The target is an MbtH protein from Pseudonocardiaceae: MNTMTRFLRTEQTMAFPHGRLIASHDGVNFVLAPDGWDRLAGARPRHAMLVSREDAEDWCEREGWDLHLLDEVPATS

The starting binder is an antibody Fv: VH: QVQLVQSGAEVKKPGASVKVSCKASGYTFTNDRMNWMRQAPGQGLEWMGWIYPRNRYTTYADKFQGRVTFTLDTSISTAYMELSRLRSDDTAVYYCARLVFRPSSSYSYWGQGTLVTVSS VL: DVVMTQSPLSLPVTLGQPASISCRSSQSLLYITGHNSLHWYLQKPGQSPQLLIYLASNRASGVPDRFSGSGSGTDFTLKISRVEAEDVGVYYCMQRLFKLATFGQGTKLEIK

The site combines acidic target residues, including Asp35, Glu61, Asp66, Asp71 and Glu72, with nonpolar ones such as Pro34, Trp65, Leu69, Val73 and Pro74. Binder residues always carry a VH or VL label, unlabelled residues belong to the target, and numbering runs sequentially along each chain. All structures and outcomes here are computed predictions, with no binding measured.

## Mutant 1: VH F101I/VL L97F

The VH F101I/VL L97F mutant is predicted to bind far less tightly than the starting design, our first incumbent. In the incumbent, VH Phe101 lies against Asp66, His68, Leu69 and Glu72, while VL Leu97 meets Pro74. The mutant cannot be placed reliably, so neither edit can be singled out.

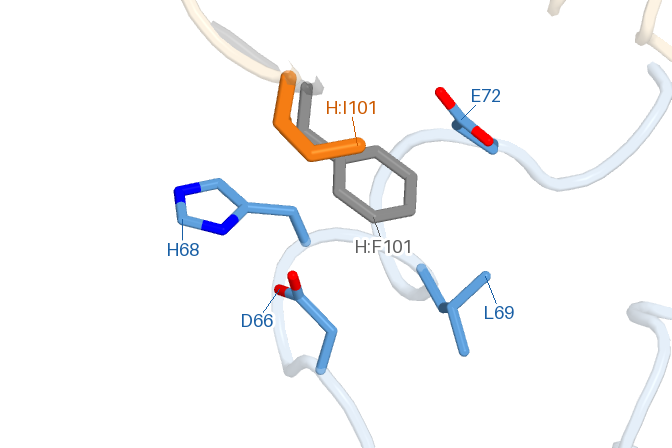
VH F101I overlaid on the earlier pose, with the old side chain gray, the new one orange, and target Asp66, His68, Leu69 and Glu72 blue. The close-ups each come from a single predicted structure, whose polar contacts are dashed; the text follows the consensus of the predictions, so the two can differ.

## Mutant 2: VH Y57H/VL S28Y

For VH Y57H/VL S28Y, predicted binding is about flat. VH His57 rests on Pro34 as the tyrosine does, and VL Tyr28 gains a contact with Ser77. Elsewhere, VH Arg33 pairs with Glu72, but VH Trp50 leaves Pro34. Gains and losses may cancel, and the incumbent stays.

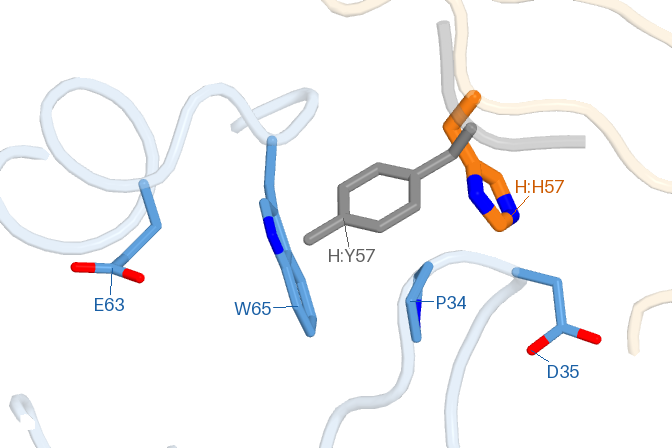
VH Y57H with target Pro34, Asp35, Glu63 and Trp65.

## Mutant 3: VH S105I/VL R96D

After VH S105I/VL R96D, the modelled interface is far less stable, with no dependable pose. Both original residues engage Glu72, VH Ser105 by a hydrogen bond and VL Arg96 by a salt bridge. Isoleucine lacks the hydroxyl, and aspartate probably repels the glutamate.

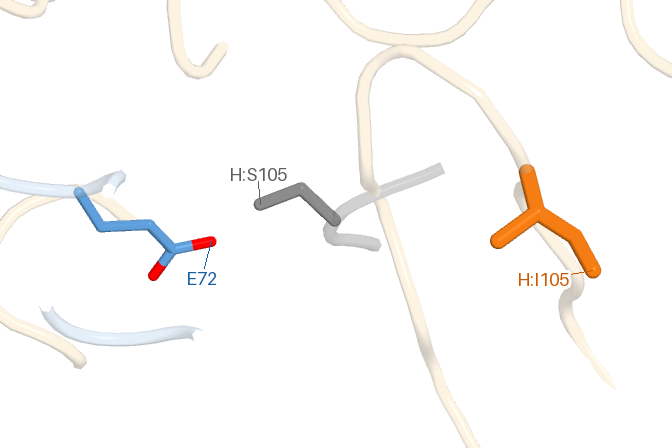
VH S105I overlaid on the earlier pose, beside target Glu72.

## Mutant 4: VH Y52W/VL Y31R

Following VH Y52W/VL Y31R, the antibody is expected to bind much more weakly. VH Tyr52 sits against Trp65 and Asp66, and VL Tyr31 against Glu72. A bulkier ring or a flexible cation may disturb that fit, though the mutant's placement is too uncertain to tell.

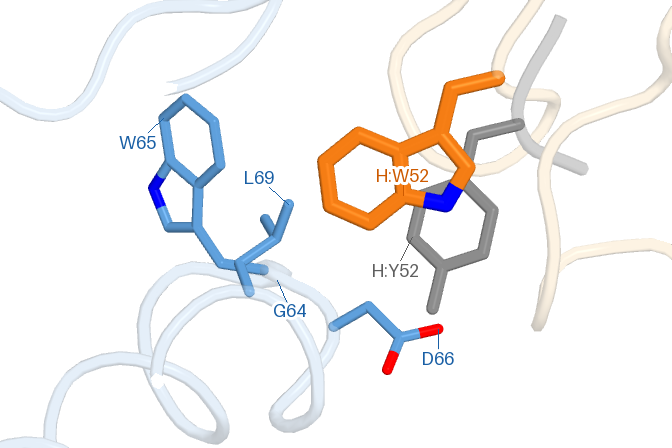
VH Y52W with target Gly64, Trp65, Asp66 and Leu69.

## Mutant 5: VH N55T/T59Y

VH N55T/T59Y leaves the predicted hold far looser and the pose unresolved. In the incumbent, VH Asn55 hydrogen-bonds to the Gly64 backbone and VH Thr59 touches Asp35. The new threonine may not reach that backbone, or the tyrosine may crowd Asp35.

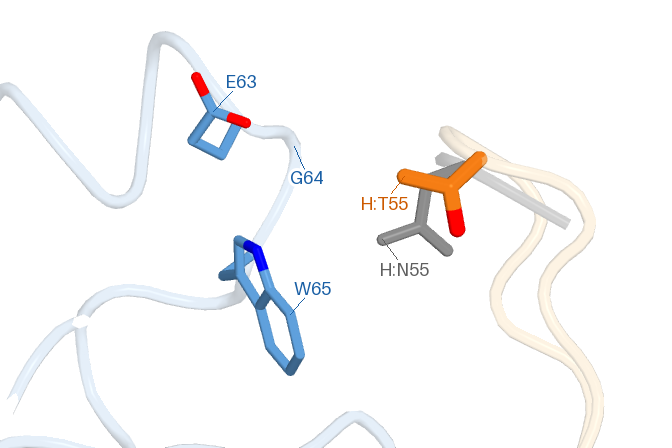
VH N55T with target Glu63, Gly64 and Trp65.

## Mutant 6: VH Y52N

The VH Y52N mutant is predicted to bind more tightly than the incumbent. Ring packing on Trp65 and Asp66 gives way to a hydrogen bond with the Gly64 backbone, and VH Asn55 gains one with the Glu63 backbone. A small amide seems to suit this exposed main chain better than a ring. The edit is carried forward.

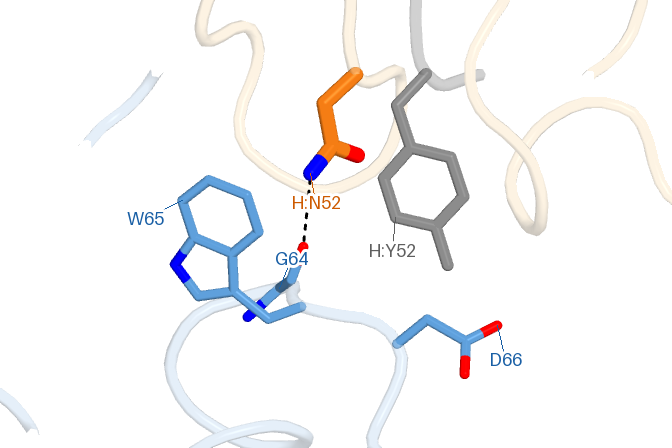
VH Y52N with target Gly64, Trp65 and Asp66.

## Mutant 7: VH R54N

For VH R54N, predicted binding is down. VH Arg54's salt bridge with Glu61 is exchanged for a hydrogen bond to the Gly64 backbone, while VH Asn52 and VH Asn55 lose their bonds to Gly64 and Glu63, respectively. The new bond apparently cannot repay those losses.

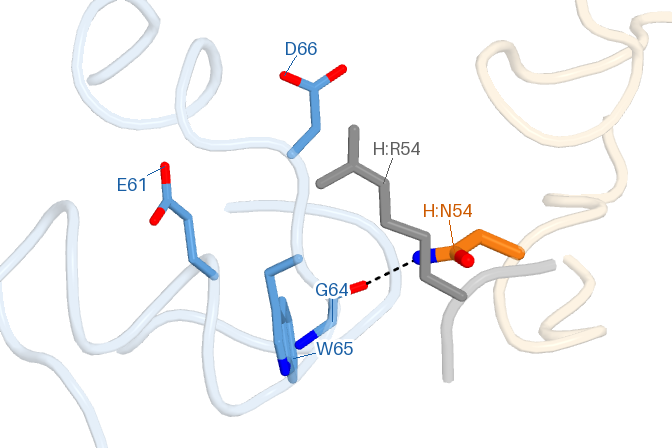
VH R54N with target Glu61, Gly64, Trp65 and Asp66.

## Mutant 8: VH N31R/S104T

After VH N31R/S104T, the modelled interface is more stable. Neither original residue has a lasting target contact, nor does VH Thr104, but VH Arg31 reaches Glu61 to form a salt bridge. VL Lys99 also pairs with Asp35. Charge pairing plausibly helps, although the edits are not tested apart. Both join the incumbent.

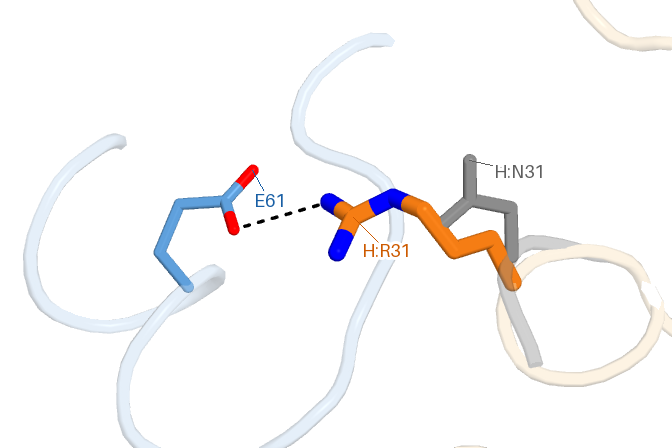
VH N31R with target Glu61.

## Mutant 9: VL T33N/R96Y

Following VL T33N/R96Y, the antibody is expected to bind far less tightly. VL Thr33 ordinarily rests on Asp71, and VL Arg96 pairs with Glu72. Neutral tyrosine cannot replace that salt bridge, a possible cause, but there is no trustworthy pose to check.

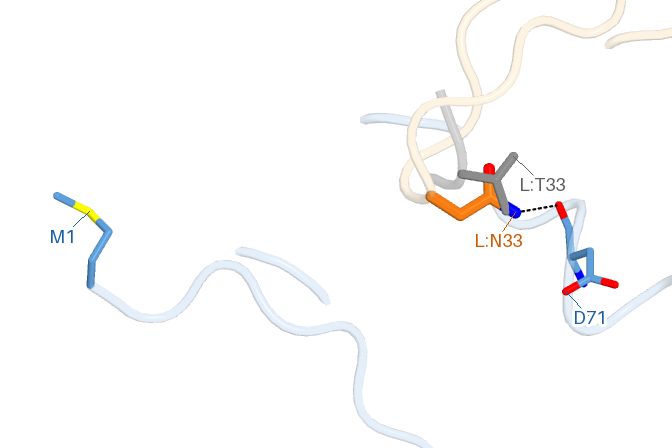
VL T33N with target Met1 and Asp71.

## Mutant 10: VL Y31L/R96Y

VL Y31L/R96Y leaves the computed hold much looser, with no settled placement. The edits remove both a ring that lies against Glu72 and a charge that pairs with it. Sharing VL R96Y with the previous mutant makes that edit a suspect without isolating it.

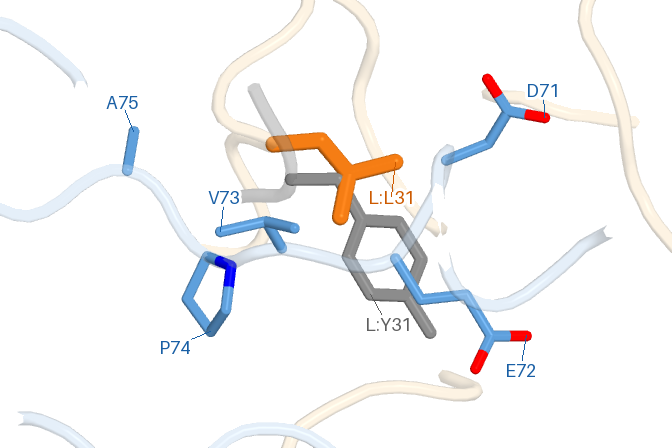
VL Y31L with target residues Asp71 through Ala75.

## Mutant 11: VH T59R

The VH T59R mutant is predicted to bind less tightly than the incumbent. Simple packing on Asp35 becomes a salt bridge, but VH Arg31 loses Glu61, VH Trp50 loses Trp65, and VH Asn52 loses its bond to Gly64. Accommodating the long arginine may shift the binder, so an attractive new pair can come at a net cost.

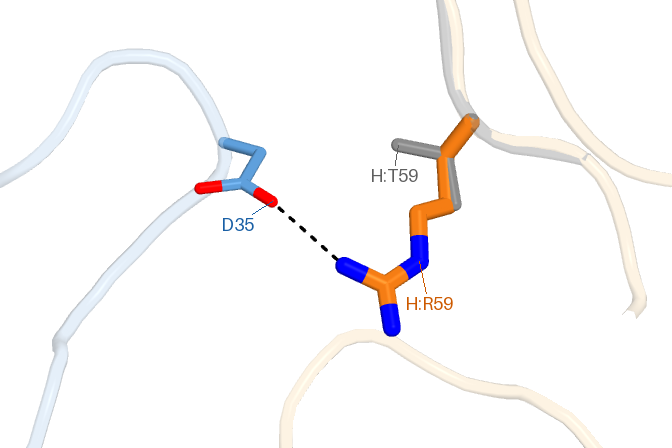
VH T59R beside target Asp35, with the old binder overlaid on the new pose.

## Mutant 12: VH N52L/N55T

For VH N52L/N55T, predicted binding is sharply down, and no clear pose emerges. Both asparagines bond to the Gly64 backbone, and VH Asn55 also to that of Glu63. Leucine's side chain cannot hydrogen-bond and threonine's is shorter, so this network probably comes apart.

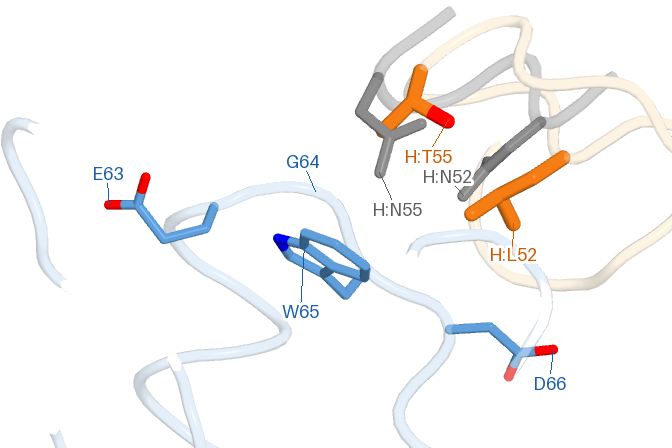
VH N52L/N55T with target Glu63, Gly64, Trp65 and Asp66.

## Mutant 13: VL T33F

After VL T33F, the modelled interface is less stable. Phenylalanine keeps threonine's contact with Asp71 and adds Thr5, while VL Leu30 gains packing on Ala75. These added contacts do not explain the decline.

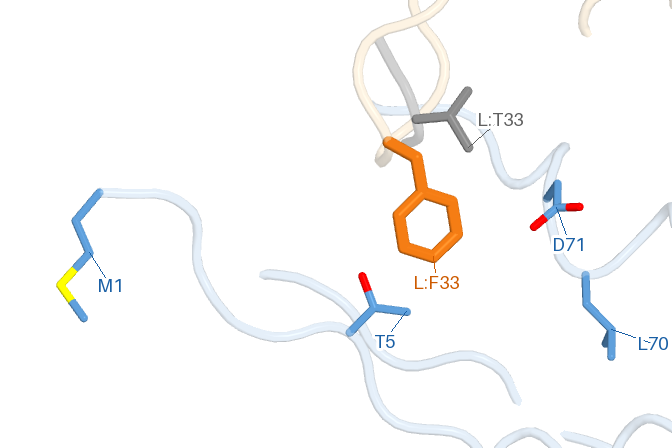
VL T33F with target Met1, Thr5, Leu70 and Asp71.

## Mutant 14: VL T33H

Following VL T33H, the antibody is expected to bind less tightly. Histidine only grazes Asp71, where threonine packs against it. Since both rings fare worse, this position may prefer a compact side chain.

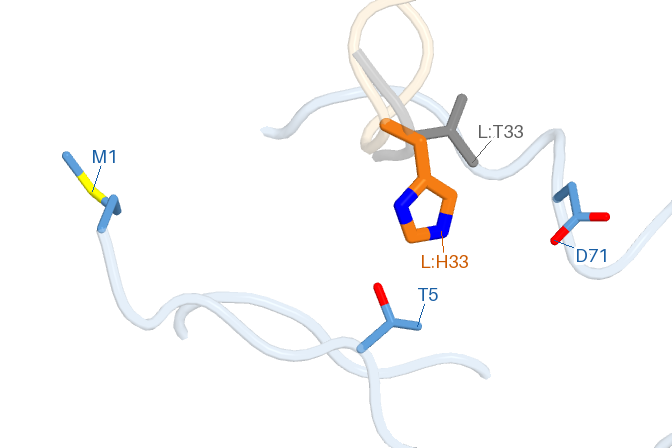
VL T33H with target Met1, Thr5 and Asp71.

## Mutant 15: VH R102Q/VL I32V

VH R102Q/VL I32V leaves the predicted hold tighter. VH Gln102 stays against His68 but gives up arginine's salt bridge with Asp71. VL Val32 loses Thr5, keeping its packing on His25, Val73 and Ala75 and its backbone bond to Val73. These losses offer no clear reason for the gain, and neither edit can take sole credit. Both are carried forward.

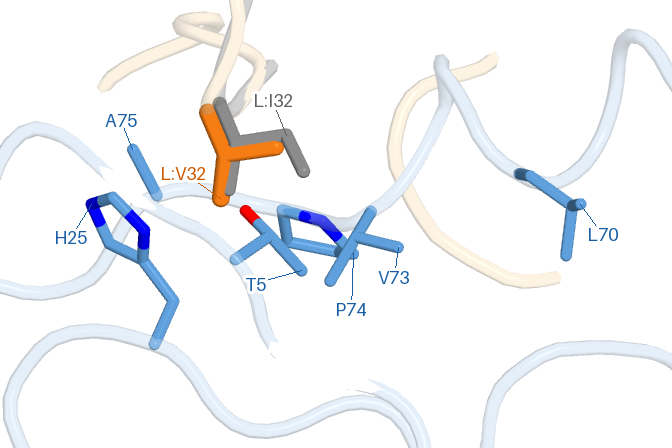
VL I32V with target Thr5, His25, Val73 and Ala75.

## Mutant 16: VH N55L/VL R96N

The VH N55L/VL R96N mutant is predicted to bind far more weakly than the incumbent, and its position on the target is uncertain. Leucine removes the amide that bonds to the Glu63 and Gly64 backbone, while asparagine removes a charge facing Glu72. Either loss could matter.

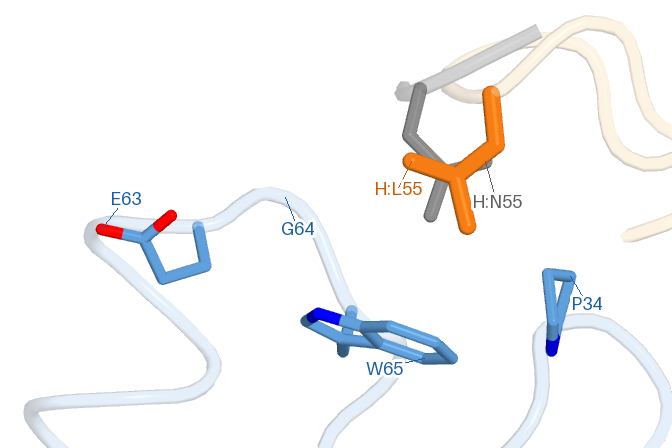
VH N55L with target Pro34, Glu63, Gly64 and Trp65.

## Mutant 17: VH F101K/VL L30V

For VH F101K/VL L30V, computed binding is steeply down. VH Lys101 pairs with Asp66 and still touches His68, but lacks the ring's contacts with Leu69 and Glu72. VL Val30 keeps the backbone bond to Ala75 and adds packing there. Elsewhere, VH Arg31 loses Glu61 and VH Trp50 loses Trp65. Lost aromatic packing is a plausible cause, consistent with mutant 1, though both mutants carry a second edit.

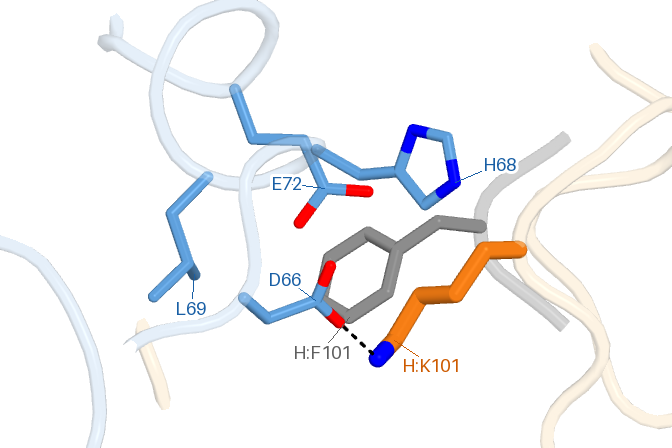
VH F101K with target Asp66, His68, Leu69 and Glu72.

## Mutant 18: VH N52I/VL Y31H

After VH N52I/VL Y31H, the modelled interface is far less stable. Isoleucine cannot reproduce VH Asn52's hydrogen bond to Gly64, and histidine may cover Glu72 less well than VL Tyr31. Without a reliable pose, the cause stays open.

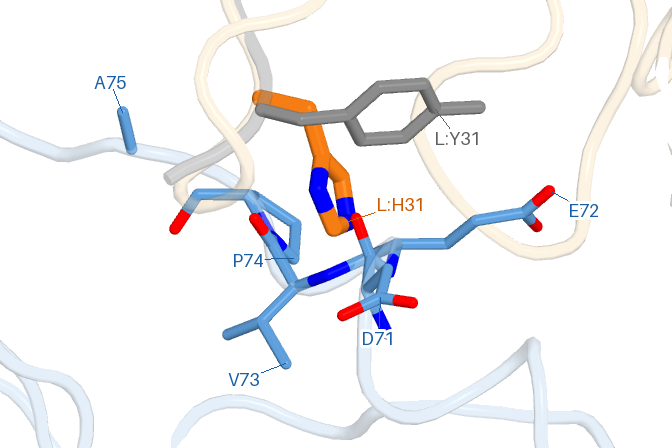
VL Y31H overlaid on the earlier pose, with target residues Asp71 through Ala75.

## What the predictions favor

The best design combines VH N31R/Y52N/R102Q/S104T with VL I32V and is predicted to bind far better than the start: VH: QVQLVQSGAEVKKPGASVKVSCKASGYTFTRDRMNWMRQAPGQGLEWMGWINPRNRYTTYADKFQGRVTFTLDTSISTAYMELSRLRSDDTAVYYCARLVFQPTSSYSYWGQGTLVTVSS VL: DVVMTQSPLSLPVTLGQPASISCRSSQSLLYVTGHNSLHWYLQKPGQSPQLLIYLASNRASGVPDRFSGSGSGTDFTLKISRVEAEDVGVYYCMQRLFKLATFGQGTKLEIK

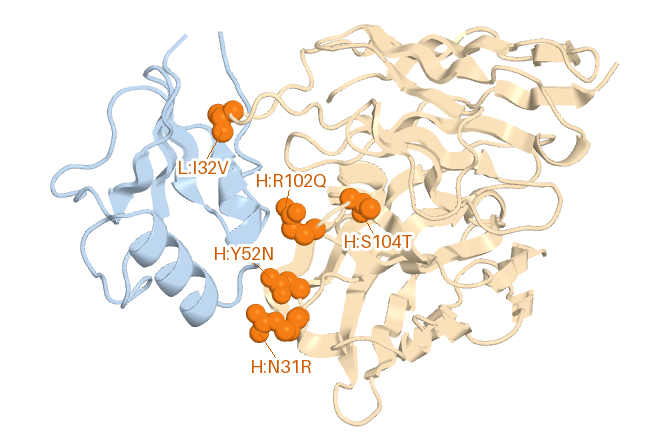
The final complex, with the target pale blue, the binder pale orange, and side chains that differ from the start as orange spheres.

The predictions favor small amides at VH 52 and VH 55 to bond with the target backbone around Glu63 and Gly64, and VH Y52N is the only gain traced to a single edit. They also favor well-placed positive charges, with VH Arg31 and VH Arg54 facing Glu61 and VL Arg96 facing Glu72. VL Lys99, never edited, pairs with Asp35 and Asp38.

Around Glu72, the favored design keeps rings at VH Phe101 and VL Tyr31 and a hydroxyl at VH Ser105, although the evidence for these, as for VH Asn55 and VL Arg96, comes from paired edits. Nonpolar VL Val32, VL Leu97 and VL Phe98 cover Val73 through Ala75, with compact VL Thr33 beside Asp71.

The predictions argue against rings at VL 33, hydrophobic replacements for the backbone-binding asparagines, and giving up VH Arg54, VH Phe101 or VL Arg96. They also discourage adding a salt bridge, as at VH 59, when it comes at the expense of contacts elsewhere.